The surface this binder covers is mostly helical, with a short loop and the end of the chain at its edges, and it mixes hydrophobic side chains with charged ones. It belongs to the transcription regulator PadR N-terminal domain-containing protein from a Candidatus Bathyarchaeota archaeon, possibly represented here by a single domain.

Target sequence: MPRPKGSLGETKLKILAIICFNERCNEHSYGYNVWLKLKEKFHCYMNDGGLRNVYHHLESLYRLGLIMKNGNVKVNGAPPRMTYVLTESGKALKDKYEKYLKLLM

The binder is a 116-residue nanobody, which starts as: EVKLVESGGGLVQPGGSLRLSCAASGSNFSIYLMGWYRQTPGKQRDLVADISINGSTLYGDSVKGRFTISRDNTKNTVYLQMNSLKPEDTAVYYCYGKRGSSEQYWGQGTQVTVSS

Computed backbone of the complex, before any changes:
Amino acid sequence: MPRPKGSLGETKLKILAIICFNERCNEHSYGYNVWLKLKEKFHCYMNDGGLRNVYHHLESLYRLGLIMKNGNVKVNGAPPRMTYVLTESGKALKDKYEKYLKLLM
Amino acid sequence: EVKLVESGGGLVQPGGSLRLSCAASGSNFSIYLMGWYRQTPGKQRDLVADISINGSTLYGDSVKGRFTISRDNTKNTVYLQMNSLKPEDTAVYYCYGKRGSSEQYWGQGTQVTVSS
Repeated sequence: MPRPKGSLGETKLKILAIICFNERCNEHSYGYNVWLKLKEKFHCYMNDGGLRNVYHHLESLYRLGLIMKNGNVKVNGAPPRMTYVLTESGKALKDKYEKYLKLLM
Repeated sequence: EVKLVESGGGLVQPGGSLRLSCAASGSNFSIYLMGWYRQTPGKQRDLVADISINGSTLYGDSVKGRFTISRDNTKNTVYLQMNSLKPEDTAVYYCYGKRGSSEQYWGQGTQVTVSS
């Protein structure tokens, strides 16, 4: 069922809140740690396929102009991880995801 | 190591004001999210307010419009201006600082009591 015009799905709002939380705490956001936060704090995507769903949401948010790619970080013994930050458009939606941001605090 | 020391707590009548201060030592204050939590006996700590490294603020619903958080990085201090105090604001107020997922510091707490 499509979302109302001008609104985002609940999972996308939670992801925006996680990226906002990480920026407020001076920490990088990348697919894996966004997925861990969704699981631990919001009980989303608990199965093995959940990380793939998170990457789909991140790509969608990127295409919507709500997040942007902010380079890679090196992870020992693993491929570099693409990081994400909020755009000004993403920050402007704070009223929509603030309730989730408070739950992360 | 980072140390946080709160001050400014006390007894105040309803409708009154208090200003809490939290002085940080031992690290570069400017890289931390800083904030205040409060706790009443038997309850979990509740977010009162926080302020990020770029000055963005977040307030608990019950204090929005009455409390104001600010920071002075040159003095390594975060402030909480508390106006229009109510009896339900009575709690121990804790300063905290946070950086990343693993670095978190708490003060010892200061008592605020709002009572006739």

Numbering is sequential along each chain and follows no antibody scheme. All structures and binding effects here come from calculation, not experiment. Each candidate makes swaps in the binder and is compared with the running best, initially the starting design.

Y59Q/K98F is computed to be unfavorable. In the starting design, the backbone of Y59 in CDR2 hydrogen-bonds to target K102, and K98 in CDR3 rests against target C25. The candidate has no reliable modelled pose, so neither swap can be singled out.

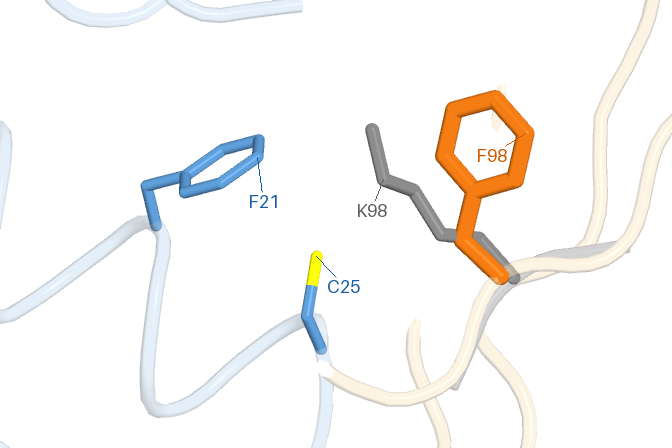
K98F beside target F21 and C25, with the old side chain gray, the new one orange and target residues blue. Here and below, any dashes link polar atoms that lie close in one sampled model; only those that persist from model to model count as bonds in the text.

L33S/S101A is computed to be about neutral and is not kept. In CDR1, L33 lies against target C25 and M105, whereas the smaller serine only grazes target R24 and C25. Position 101 in CDR3 makes little contact either way. Elsewhere, binder L58 gains target M105, binder K64 no longer sits close to target K102, and binder K98 loses target C25, so gains and losses may cancel.

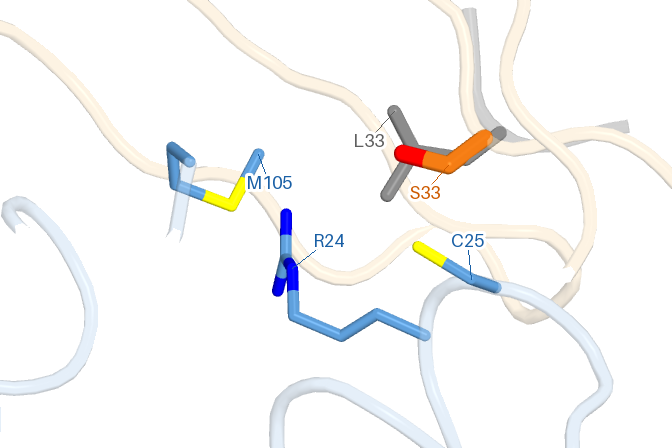
L33S with target R24, C25 and M105.

S30R/L33P is computed to be favorable and becomes the running best. Position 30 has no lasting target contact before or after. P33 keeps target C25 but gives up target M105, which binder L58 now reaches, and binder K98 loses target C25. These contacts do not explain the gain. Proline may help by restricting the CDR1 backbone, but its effect cannot be separated from the arginine's.

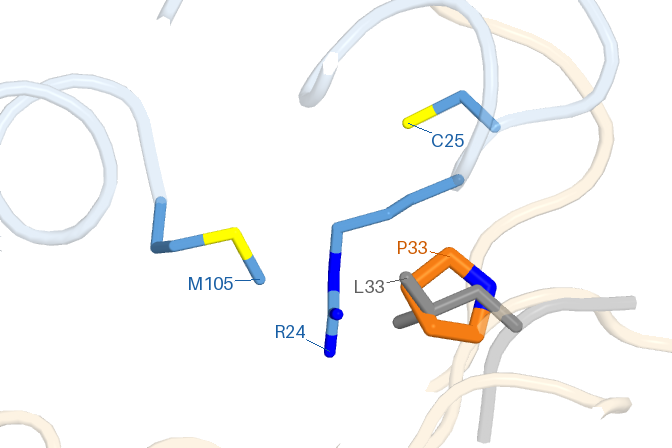
L33P with target R24, C25 and M105.

For Y32K/K98T, the computed effect is strongly unfavorable. Y32 in CDR1 skims target R24, C25 and N26, while K98 now leans on target F21. No dependable pose emerges after the swaps. A lysine near target R24 could be repelled, and threonine may be too short to reach the phenylalanine.

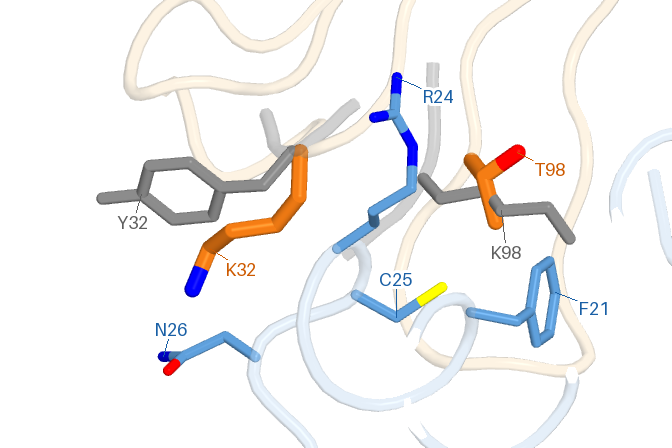
Y32K/K98T with target F21, R24, C25 and N26.

Y32K/L58S is also computed to be strongly unfavorable, again without a trustworthy pose. L58 in CDR2 nestles against target E98, L101 and M105, a partly hydrophobic patch that a small, polar serine would probably cover poorly. Y32K is shared with the previous candidate, however, and could account for both results.

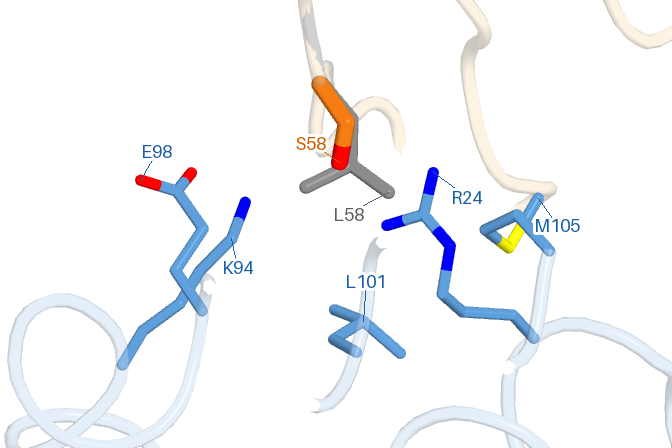
L58S laid onto the earlier design's pose, with target R24, K94, E98, L101 and M105.

The single swap G100S is computed to be favorable and is carried forward. G100 in CDR3 forms a backbone-to-backbone hydrogen bond with target C25, while serine only brushes target C25 and E27. The benefit seems to arise nearby: binder Y32 now packs against target N26 and hydrogen-bonds to it. Replacing a flexible glycine may settle the loops differently, which is why a swap must be read across the whole interface.

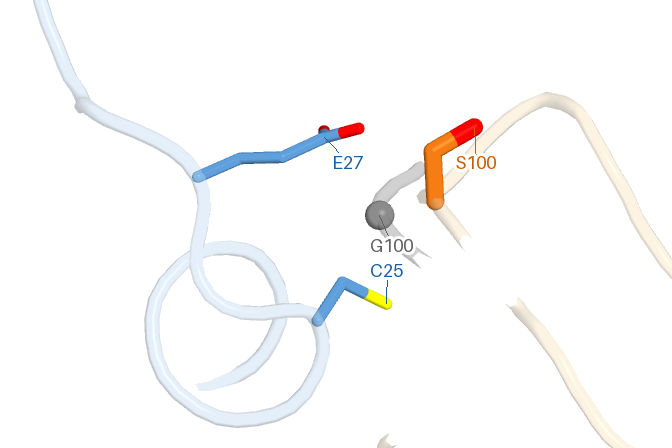
G100S with target C25 and E27.

D50N is computed to be highly unfavorable. D50 in CDR2 forms a salt bridge with target R24 and touches target M105; with asparagine, the binder cannot be placed with confidence. Asparagine is nearly the same size but neutral, so the negative charge is probably what matters.

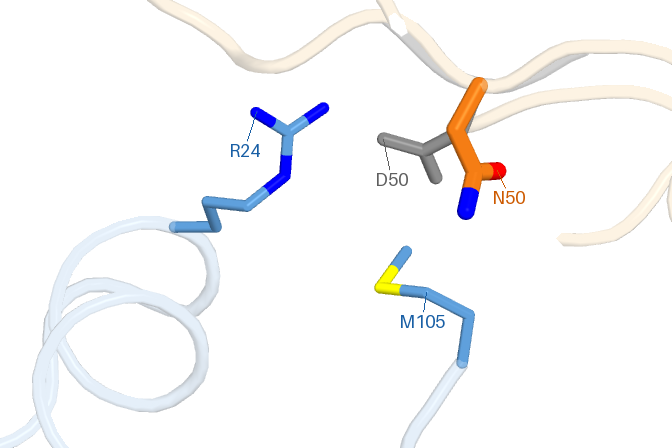
D50N laid onto the earlier design's pose, with target R24 and M105.

With S101R, the computed result is strongly unfavorable. In the running best, S101 sits against target F21 and hydrogen-bonds to target E27 through backbone and side chain. Arginine keeps the backbone bond and lies along that glutamate, but loses the other contacts and brings positive charge near target K37. Binder Y32 also loses its packing on target C25 and its bond to target N26. The site appears to suit a small hydroxyl side chain better than a long cation.

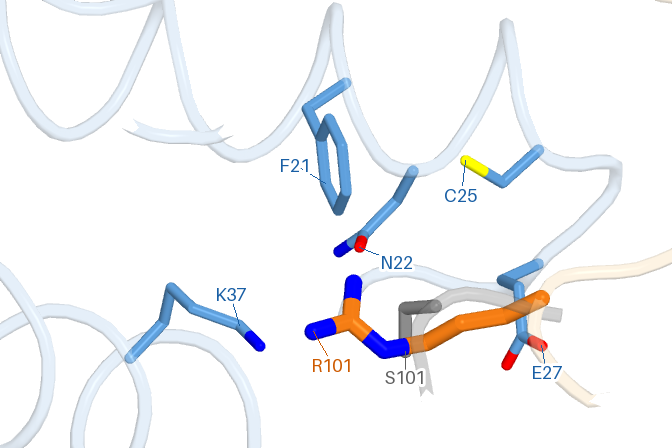
S101R with target F21, N22, C25, E27 and K37.

R99V/S101T is computed to be favorable, and both swaps enter the running best. Position 99 in CDR3 hardly meets target C25 as either residue. T101 preserves the hydrogen bonding to target E27 and packs against target F21, N22, C25 and E27, while binder P33 and K98 gain target M105. Threonine keeps the hydroxyl and adds a methyl group, a plausible source of the gain, though the valine may contribute.

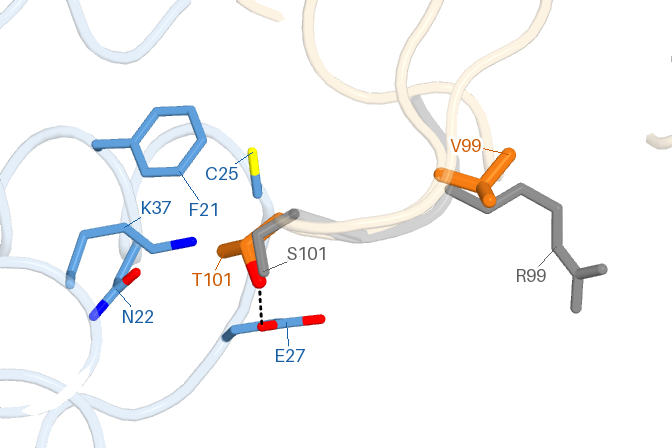
R99V/S101T with target F21, N22, C25, E27 and K37.

The pair K98H/S100T is computed to be unfavorable. H98 meets target F21, C25 and M105 just as lysine does, and T100 stays as marginal as serine. The contacts offer no explanation for the decline.

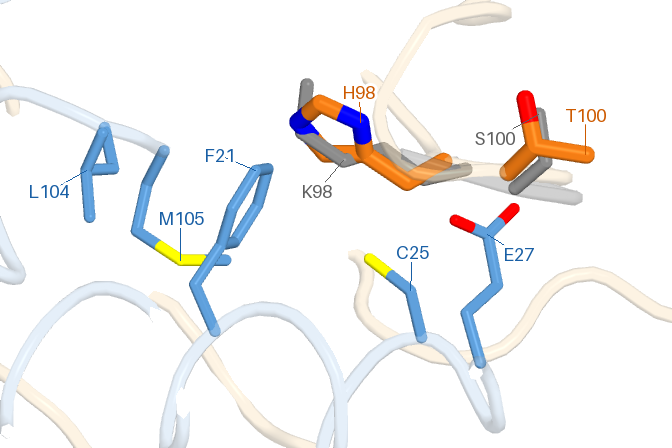
K98H/S100T with target F21, C25, E27, L104 and M105.

N54G/S56D, in CDR2, is computed to make little difference, so the running best stands. Position 54 has no persistent target contact in either form. S56 hydrogen-bonds to target R24 and K94, and aspartate turns these side-chain bonds into salt bridges. The added attraction may be offset by the cost of stripping water from a charged group.

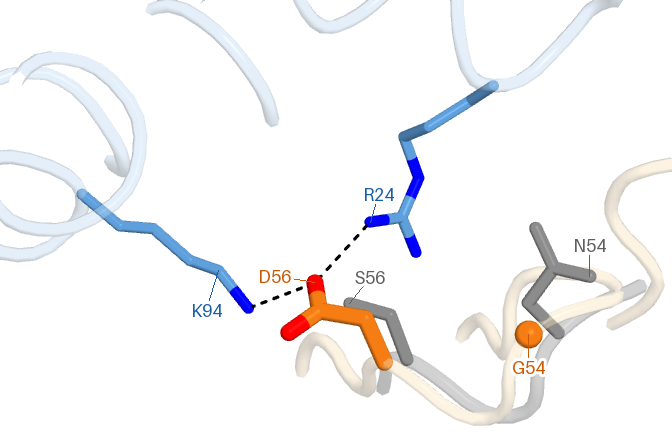
N54G/S56D with target R24 and K94.

L58F is computed to be very unfavorable. Leucine now fits among target R24, E98, L101 and M105, and phenylalanine yields no convincing pose. Being hydrophobic is evidently not enough here, and the larger, flat ring probably does not fit.

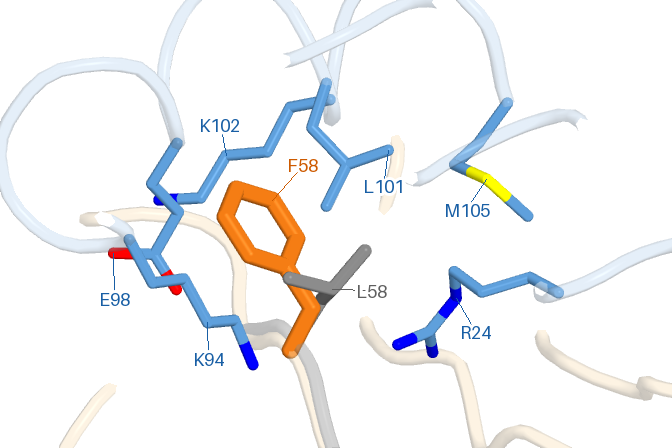
L58F laid onto the earlier design's pose, with target R24, K94, E98, L101, K102 and M105.

P33L/T101S, which restores two starting residues, is computed to be strongly unfavorable. L33 contacts target R24 in place of proline's partners, target C25 and M105. S101 loses the packing on target N22 and E27, along with the side-chain bond to the latter. Binder Y37 loses its hydrogen bond to the backbone of target M105, and binder K98 also leaves that methionine. This supports keeping P33 and T101 together, without showing which matters more.

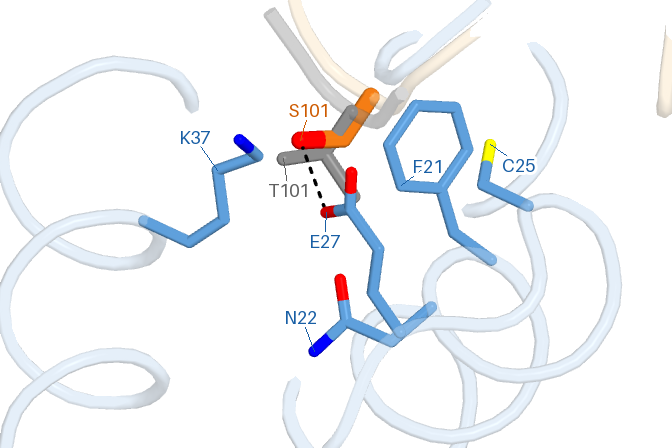
T101S with target F21, N22, C25, E27 and K37.

A large unfavorable effect is computed for Y59S/K98Y, which has no reliable pose. Y59 bonds to target K102 through its backbone, as serine could in principle, though the ring may help hold that backbone in place. Tyrosine at 98 may crowd target F21, C25 and M105, where the flexible lysine fits. Either swap could be responsible.

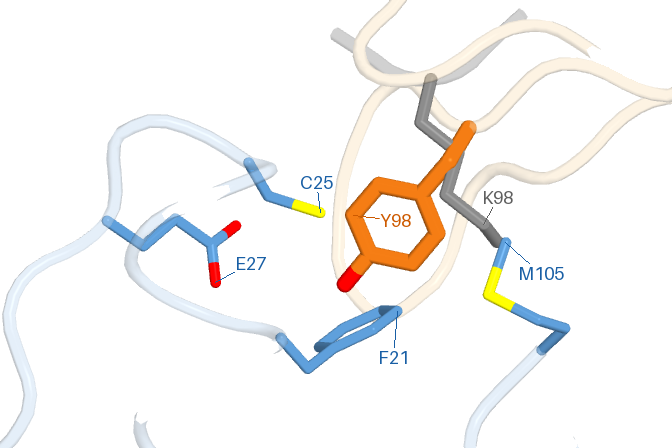
K98Y with target F21, C25, E27 and M105.

L58P/Y59F is computed to be strongly unfavorable, and its placement is uncertain. Proline would likely give up leucine's packing on target R24, E98, L101 and M105. It could also distort the neighboring backbone, where binder T57 and Y59 bond to target K94 and K102. Y59F removes only a hydroxyl, but is not tested alone.

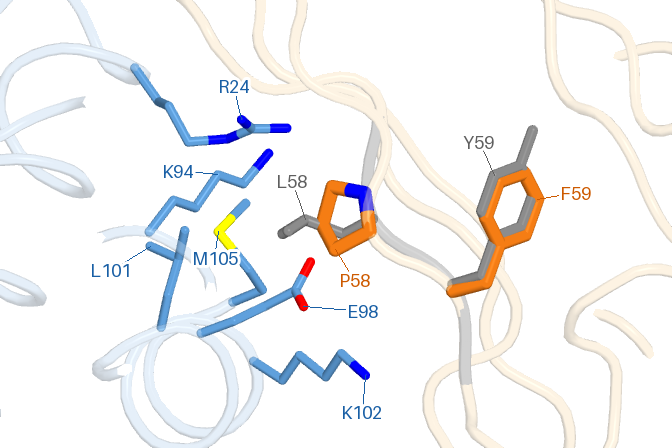
L58P/Y59F laid onto the earlier design's pose, with target R24, K94, E98, L101, K102 and M105.

For T57I/S100K, the computed outcome is highly unfavorable. The backbone bond from T57 to target K94 fades to a glancing contact with isoleucine, while K100, like serine, scarcely reaches target C25 and E27. Binder P33 and K98 lose target M105, and binder T101 loses its backbone bond to target E27. Such scattered losses suggest a shift in how the binder sits.

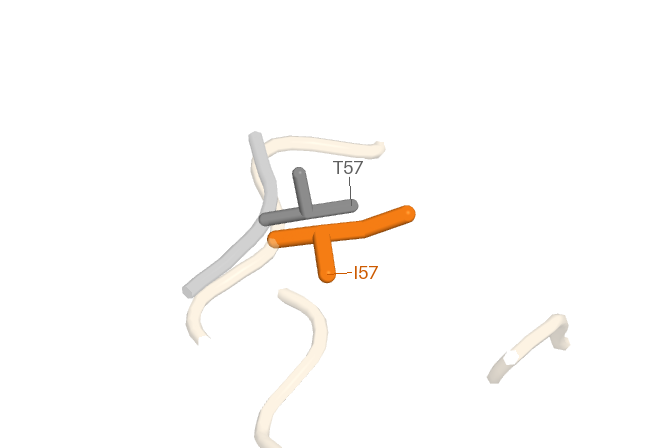
T57I, with no target residue close enough to be drawn.

The overall best design is the one produced by R99V/S101T, and it carries S30R/L33P/R99V/G100S/S101T in all. It is computed to be far more favorable than the start, and its interface is predicted with confidence.

Final sequence: EVKLVESGGGLVQPGGSLRLSCAASGSNFRIYPMGWYRQTPGKQRDLVADISINGSTLYGDSVKGRFTISRDNTKNTVYLQMNSLKPEDTAVYYCYGKVSTSEQYWGQGTQVTVSS

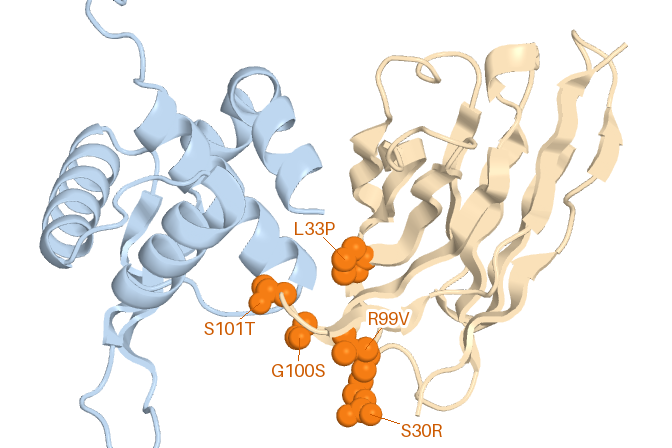
The final complex, with the target pale blue, the binder pale orange and side chains that differ from the start as orange spheres.

Against this target, the predictions favor a CDR2 with a negative charge at binder position 50, facing target R24, and a leucine at 58, among target R24, E98, L101 and M105. Serine or aspartate serves at 56, and the backbones of binder T57 and Y59 bond to target K94 and K102. In the framework, binder Y37 holds target M105 and binder D61 pairs with target K102, though neither is tested by a swap.

Around target F21 through E27, the predictions favor a small hydroxyl side chain at binder position 101, with threonine in the best design, and serine over glycine at 100. They also favor keeping binder Y32, P33 and K98, although that evidence comes from paired swaps. They disfavor neutralizing binder D50, placing an aromatic ring at 58 or putting arginine at 101 near target K37, and every candidate that replaces binder Y32, T57, L58, Y59 or K98 is computed to be unfavorable.